Side-chain changes in a minibinder against MsrA

The starting design is a helical minibinder of 94 residues, modelled against peptide methionine sulfoxide reductase MsrA from Actinomycetes. Every structure and outcome described here is computed, and none is measured.

Target sequence: MTDSRAFTPIPATPEALLDEGGHVDGEHLVLGTPYGGPWPDGAEAMVIAAGCFWGVEKLLWNAPGVWTTLPGYAGGVTRWPSYREVCGARTGHTESVLAVFDPAVTDFAALLRLILENHDPTQGDRQGNDIGPQYRSAVFPLNEDQARITAETLEAYGPKLAAAGFGPITTEVTPLSQTPTGRFWVAEPFHRGYLEANPMGYCPVHATGVTCG

Starting design: GPLSHSEQQVRYEVENIRPLFARVLERDRTNPGLTPAEVVRQLSGREQASVLVFLEELAILDDDEIAAVRAALSPEDAALLDGLVRFGEAYDRQ

Folding the sequences together gives this model.
């Protein structure tokens, strides 16, 4: 009875993943692709958190095979959260990025490794100087394959981090459908593509130097 | 101690996007019939994004944190920050 919430796969579609059934206006500032679709046939998606979402979005939009990215919030109890609410550290949300990608070019495992290698997943409710649960490392699998790949990747990576002098991995792994709201919440429009629109924005990456292999 | 993410972001943007912020405050001062929101809407889309994110970051800081940022700025930039605090408060009230 402790695991009564079913793991419900979430399709990689605007209707399933975006606010108001996919009605996110505009085009990605860097990639030029429409946020609300149509997304390419066979596209996959992921939701991941690794500290400040400005830097995580930039990391993902520069990765081969990524079709679009959106900053947002996931993991918490508040519906329709605002940036100010999330920064108050009382919503349970973490700053997250939705990435849509072409499985012919890349895959979930490759993008997961990219993100793990570009932050410190051992810091609990923080990422570097960004202190609070809204900056925690997290993966929100959309289906059972993503959950399995995440578990396998973290199991292999943890010993490598330990050998390099880091603590245990603290990354939250919670299927998105099993989070309190069950949803990824798209952030305010002025956060989208932020480091492209404002190259002087402050969002340093806090990598460990340890590869996943 | 060291500045938080929001404190560092605010400091960095005041120092590095000074002409935009100075222009916003000048337009606000010289157009008393416009609300702060109306002043922002007259900016380009990129400029609006920069100002709105800055105001969100600024609104997170309490008085002690604003004082810490102010202390790290030049006198000219500290004065700019003071104006931006007032502008942000007015923006939030409308």
């Amino acid at each position: 009875m402790t695991d009564s919430r079913a793991f419900t796969p979430i399709p990689a579609t605007p209707e399933a993943l975006l606010d108001e059934g996919g009605h996110v206006d505009g085009e990605h500032l860097v990639l030029g692709t429409p946020y609300g679709g149509p997304w390419p046939d066979g596209a996959e998606a992921m939701v991941i958190a690794a500290g400040c979402f400005w830097g995580v979005e930039k990391l993902l939009w520069n990765a081969p095979g990524v079709w679009t990215t959106l900053p947002g919030y996931a993991g918490g109890v508040t519906r329709w959260p605002s940036y100010r609410e999330v920064c108050g550290a009382r919503t349970g949300h973490t700053e997250s990025v939705l990435a849509v990608f072409d499985p012919a070019v890349t895959d979930f495992a490759a993008l997961l490794r990219l993100i793990l290698e570009n932050h410190d997943p051992t810091q609990g409710d923080r990422q570097g100087n960004d202190i609070g649960p809204q900056y925690r490392s997290a993966v929100f699998p959309l289906n059972e394959d993503q959950a399995r790949i995440t578990a396998e990747t973290l199991e292999a990576y943890g010993p490598k981090l330990a050998a390099a002098g880091f603590g245990p991995i603290t990354t939250e792994v919670t299927p998105l459908s099993q989070t309190p709201t069950g949803r990824f919440w798209v952030a305010e429009p002025f956060h989208r593509g932020y480091l492209e629109a404002n190259p002087m924005g402050y969002c340093p990456v806090h990598a460990t130097g340890v590869t996943c292999g | 101690g060291p500045l938080s993410h929001s404190e560092q972001q605010v400091r960095y943007e005041v120092e590095n996007i000074r002409p935009l912020f100075a222009r916003v405050l000048e337009r606000d001062r010289t157009n008393p019939g416009l609300t702060p929101a109306e002043v922002v809407r007259q900016l380009s889309g990129r400029e609006q994004a920069s100002v709105l994110v800055f105001l969100e970051e600024l609104a997170i800081l309490d008085d002690d944190e604003i004082a810490a940022v102010r202390a790290a700025l030049s006198p000219e930039d500290a004065a700019l920050l003071d104006g931006l605090v007032r502008f942000g408060e007015a923006y939030d009230r409308q």

The binder rests mainly on two helices. Helix 1 places H5 against target C52, D130 and Y202, and Q9 against target W54 and Y202. Helix 3 sets V53 among target W54, F190 and Y194, while its E56 joins D92 of helix 5 in forming salt bridges with target R84. Each variant is made from the template, meaning the best design so far, and all mutations are in the binder.

1. Q9→I + I17→Q + A59→D replaces the glutamine lying on target W54 and Y202, an isoleucine grazing N198 and an alanine against R84. Predicted binding weakens relative to the template. The variant cannot be placed reliably on the target, so no contacts explain the loss.

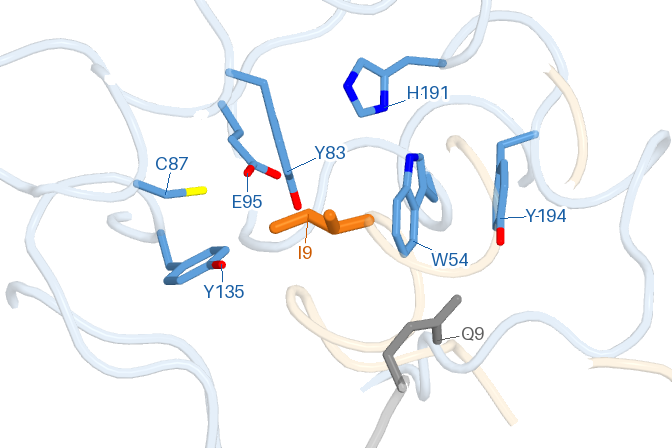
Q9→I overlaid on the template's pose near target W54, Y83 and Y194, with the old side chain gray, the new one orange and target residues blue. These views use one predicted model apiece and draw its polar contacts as dashes; the text follows the consensus of the predictions, so the two can differ.

2. R46→T + D92→R alters a helix 3 arginine resting on target A197 and the aspartate paired with target R84. These mutations push predicted binding downward. No dependable pose emerges, but an arginine at position 92 would plausibly repel R84, which the aspartate attracts.

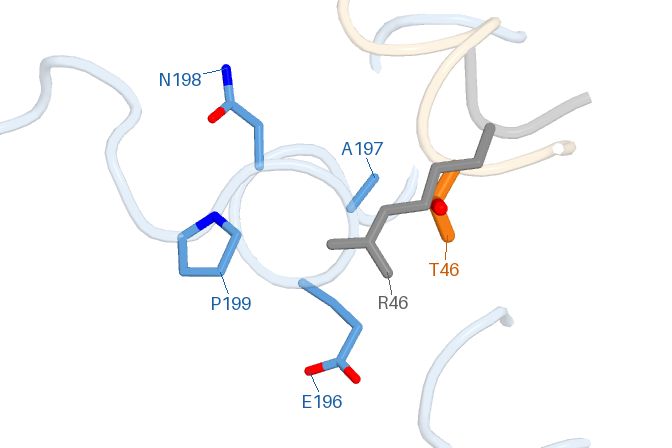
R46→T beside target E196, A197, N198 and P199.

3. Q9→L + N16→Y changes helix 1 where it meets target W54 and Y202, and where it touches M200. Compared with the template, the variant is predicted to have reduced affinity. Its placement is uncertain, leaving open whether the leucine, the bulky tyrosine or both fit poorly.

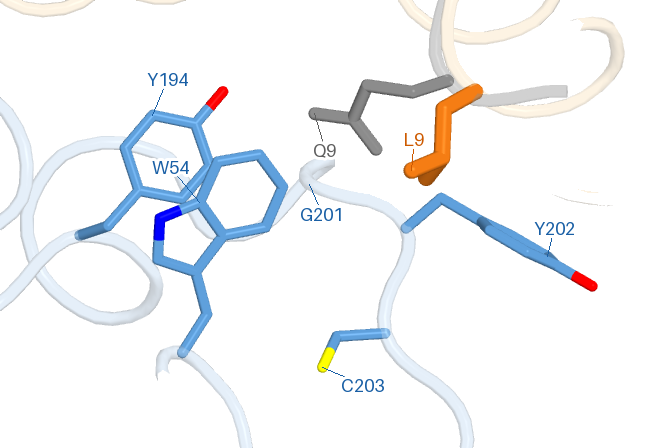
Q9→L overlaid on the template's pose near target W54, Y194 and Y202.

4. Q9→V + A49→S replaces the same glutamine on target W54 and Y202, along with a helix 3 alanine on target F190. Predicted binding improves greatly, and this variant becomes the template. V9 keeps both aromatic partners, while S49 only brushes target F190 and A197. Binder H5 gains a hydrogen bond to target Y83, although binder N16 and A59 lose their packing. A compact, nonpolar valine may let helix 1 settle against the rings, but its effect cannot be separated from the serine's.

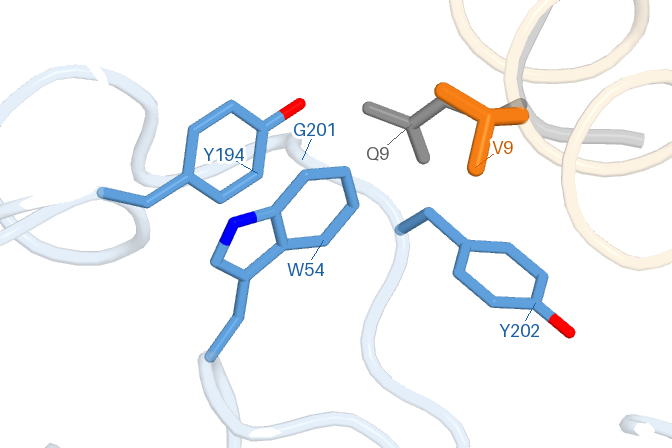
Q9→V among target W54, Y194, G201 and Y202.

5. Y12→Q + S50→L + V53→E removes a tyrosine that lies along target M200 to Y202 and hydrogen-bonds to the M200 backbone, a serine on N198, and the valine among W54, F190 and Y194. Together they push predicted binding sharply downward. No reliable pose remains. The cost of burying a carboxylate among aromatic rings makes V53→E a likely contributor.

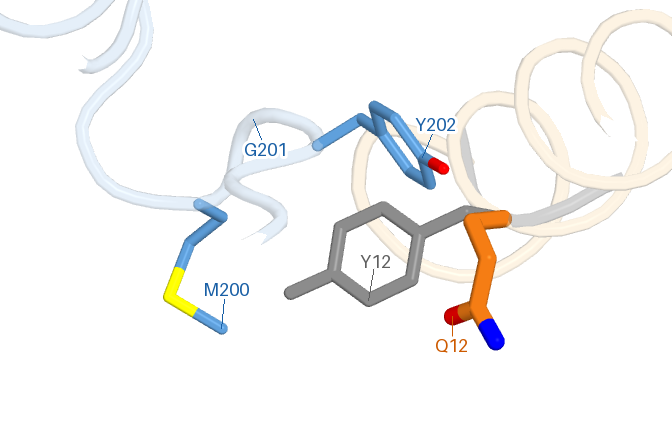
Y12→Q overlaid on the template's pose beside target M200, G201 and Y202.

6. N16→M + R46→W + I60→V changes an asparagine grazing target M200, an arginine now salt-bridged to E196, and a helix 3 isoleucine covering Y83, R84 and C87. The combination is predicted to reduce affinity greatly. The model finds no convincing placement; crowding by tryptophan and thinner packing at position 60 are both possible causes.

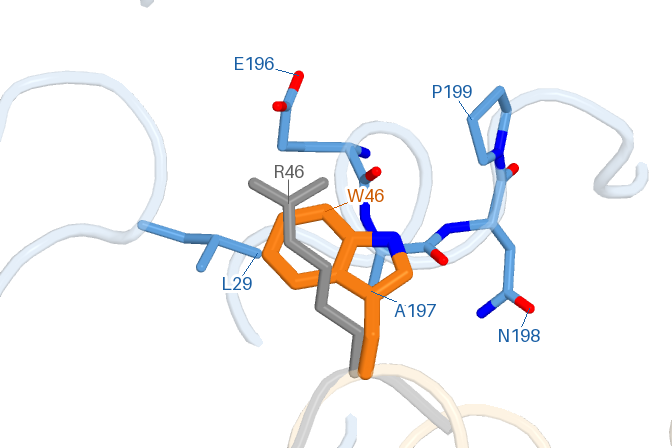
R46→W overlaid on the template's pose near target L29, E196 and A197.

7. H5→I + S49→A reverts the serine near target F190 and A197 and replaces the histidine, which hydrogen-bonds to target Y83 and D130 amid C52, Y135 and Y202. Predicted binding is much weaker than the template's. No pose is well defined. Because the starting design docks with A49, suspicion falls mainly on isoleucine, whose side chain cannot form the histidine's hydrogen bonds.

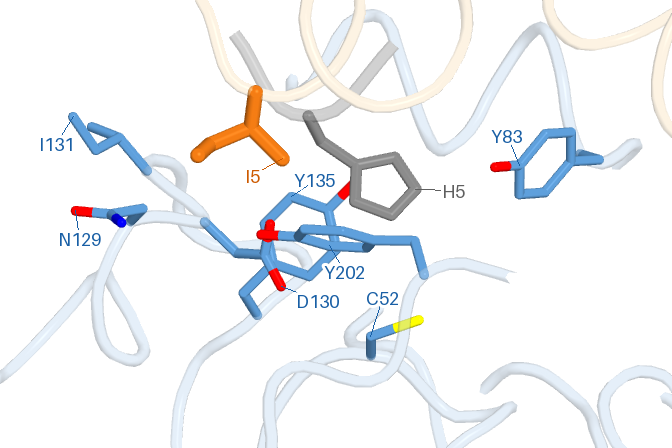
H5→I among target C52, Y83, D130, Y135 and Y202.

8. H5→I + R46→S + E57→S removes the same histidine, the arginine paired with target E196, and a helix 3 glutamate that touches target W54 and hydrogen-bonds to Y83. The set drives predicted binding far down. The variant has no trustworthy pose, plausibly because both helices give up polar contacts at once.

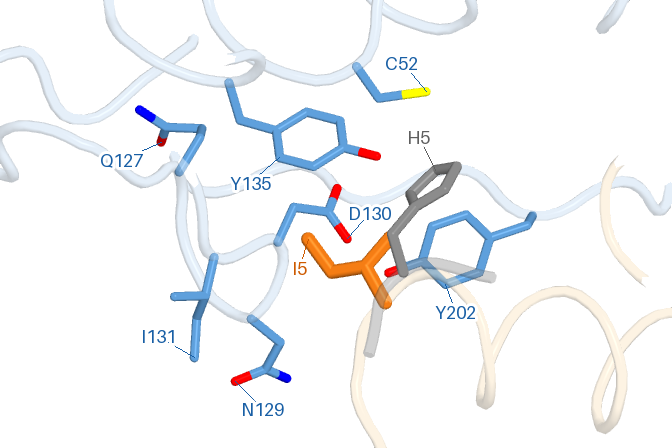
H5→I overlaid on the template's pose near target C52, D130, Y135 and Y202.

9. V9→Q + E13→M + S50→T changes the valine on target W54 and Y202, a helix 1 glutamate hydrogen-bonded to Y194, and the serine on N198. Affinity is predicted to fall far below the template's. Q9 hydrogen-bonds to target Y194 and the Y202 backbone, and T50 to target N198. However, M13 hardly reaches Y194, and binder H5 and Q8 lose hydrogen bonds to target Y83 and Y202, respectively. The new bonds apparently do not compensate for disturbing helix 1.

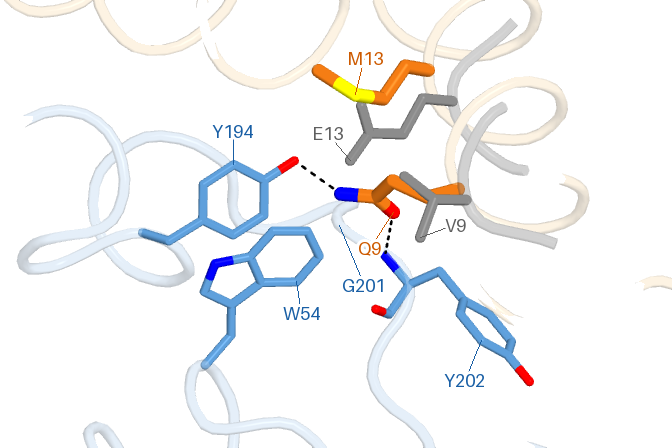
V9→Q + E13→M beside target W54, Y194, G201 and Y202.

10. Y12→M + R46→K + E56→D alters the tyrosine along target M200 to Y202, the arginine on E196 and A197, and the glutamate on R84 and F190. Predicted binding improves, and all three mutations enter the template. M12 retains only target Y202, and K46 only A197. D56 keeps the R84 salt bridge and F190 contact and adds target Y83, despite lying near the like charge of E188. Binder N16 now hydrogen-bonds to the target M200 backbone, while S49 and A59 settle on target F190 and R84. The shorter acid may seat helix 3 more closely, though no mutation is isolated.

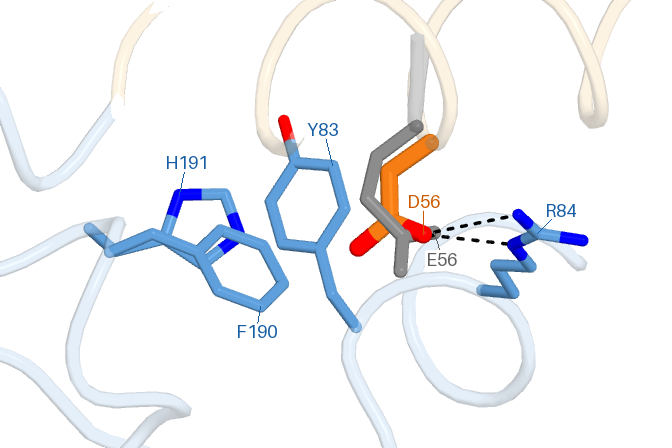
E56→D among target Y83, R84, F190 and H191.

11. E13→A + D56→E + I60→A trims the hydrogen-bond partner of target Y194, lengthens the acid on R84, and shrinks the isoleucine over Y83, R84 and C87. These changes push predicted binding steeply downward. No pose can be assigned with confidence. Since earlier templates accommodate E56, the two truncations seem the likelier cause.

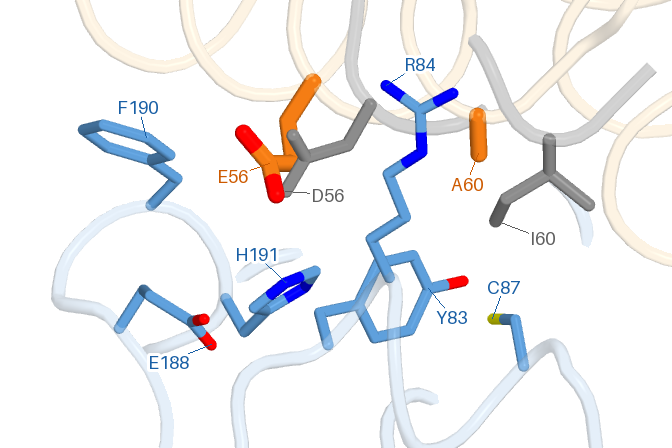
D56→E + I60→A near target Y83, R84, C87 and F190.

12. L3→V + K46→R changes a loop leucine with no lasting target contact and the lysine on target A197. The pair is predicted to leave affinity about the same, and the template is kept. V3 skims target N129, while R46 touches target L29 and regains the salt bridge and backbone hydrogen bond with E196. Such polar contacts may add little where water competes for them.

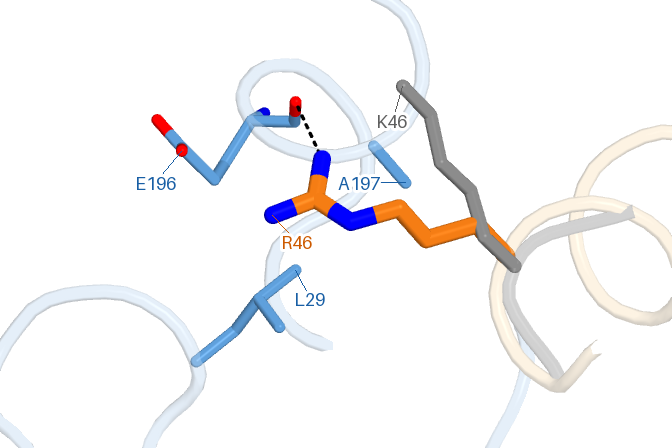
K46→R beside target L29, E196 and A197.

13. E13→G + L52→A removes the glutamate bonded to target Y194 and shortens a helix 3 leucine on target F190. Predicted binding weakens greatly. A52 still touches F190, but G13 makes no stable contact, and binder D56 and E57 lose their packing on target Y83 and W54, respectively. The missing hydrogen bond, glycine's tendency to loosen helices and reduced coverage of F190 could all contribute.

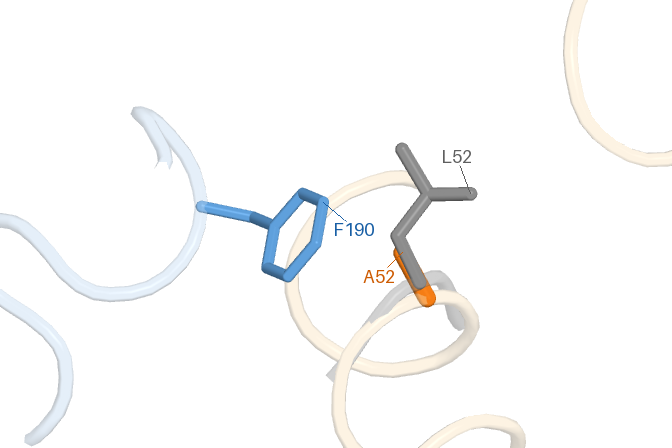
L52→A beside target F190.

14. Q8→E + I17→E + K46→R replaces a glutamine on target Y202, an isoleucine without steady target contact, and the lysine on target A197. The mutations push predicted binding far downward. No credible pose results. As R46 is tolerated in variant 12, the added acids on helix 1 are the probable cause, perhaps through repulsion or a disturbed binder fold.

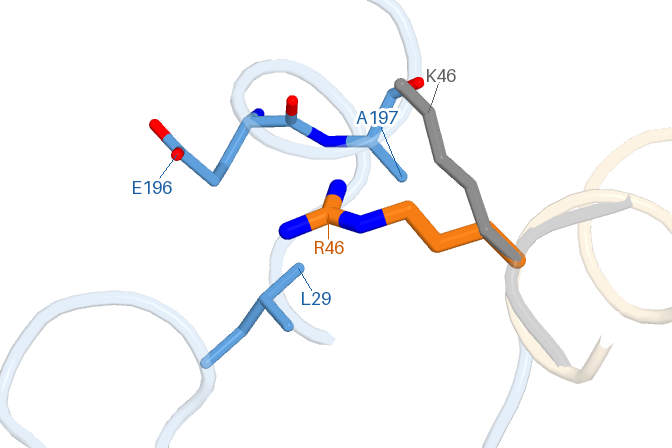
K46→R overlaid on the template's pose near target L29, E196 and A197.

15. N16→T + D56→H changes the asparagine bonded to the target M200 backbone and the aspartate paired with target R84. Compared with the template, this is predicted to reduce affinity severely. T16 merely grazes M200, H56 keeps only target F190, and binder D92 also loses its salt bridge. Leaving R84 without either acidic partner probably explains much of the decline.

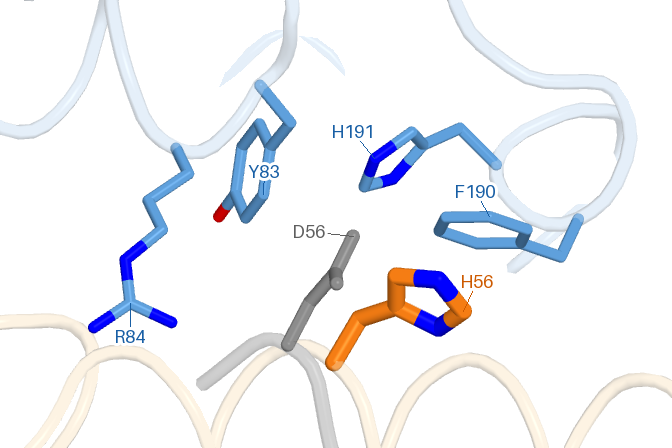
D56→H among target Y83, R84, F190 and H191.

The best design overall is variant 10, which carries Q9→V + Y12→M + R46→K + A49→S + E56→D. Its modelled interface is confident, and it is predicted to bind far better than the starting design.

Final design: GPLSHSEQVVRMEVENIRPLFARVLERDRTNPGLTPAEVVRQLSGKEQSSVLVFLDELAILDDDEIAAVRAALSPEDAALLDGLVRFGEAYDRQ

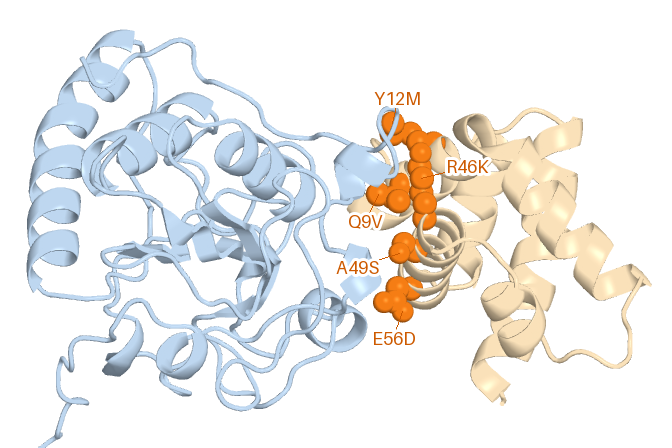
The final complex, with the target pale blue, the binder pale orange and side chains that differ from the start as orange spheres.

The predictions favor a binder that covers the target's aromatic residues with modest nonpolar side chains and surrounds them with specific polar contacts, although each preference is inferred from combined mutations. On helix 1, they favor histidine at position 5 for target Y83 and D130, valine at 9 for W54 and Y202, glutamate at 13 for Y194, and asparagine at 16 for the M200 backbone. Binder Q8 and M12 flank target Y202.

On helix 3, they favor S49, L52 and V53 over target F190, with binder E57 and I60 against target Y83. Target R84 is best served by acids at binder positions 56 and 92, while position 46 accepts lysine or arginine. The predictions argue against charge at position 53, added acids at 8 and 17, truncation of E13, L52 or I60, and any change that removes the hydrogen bonds of H5 or the acidic partners of target R84.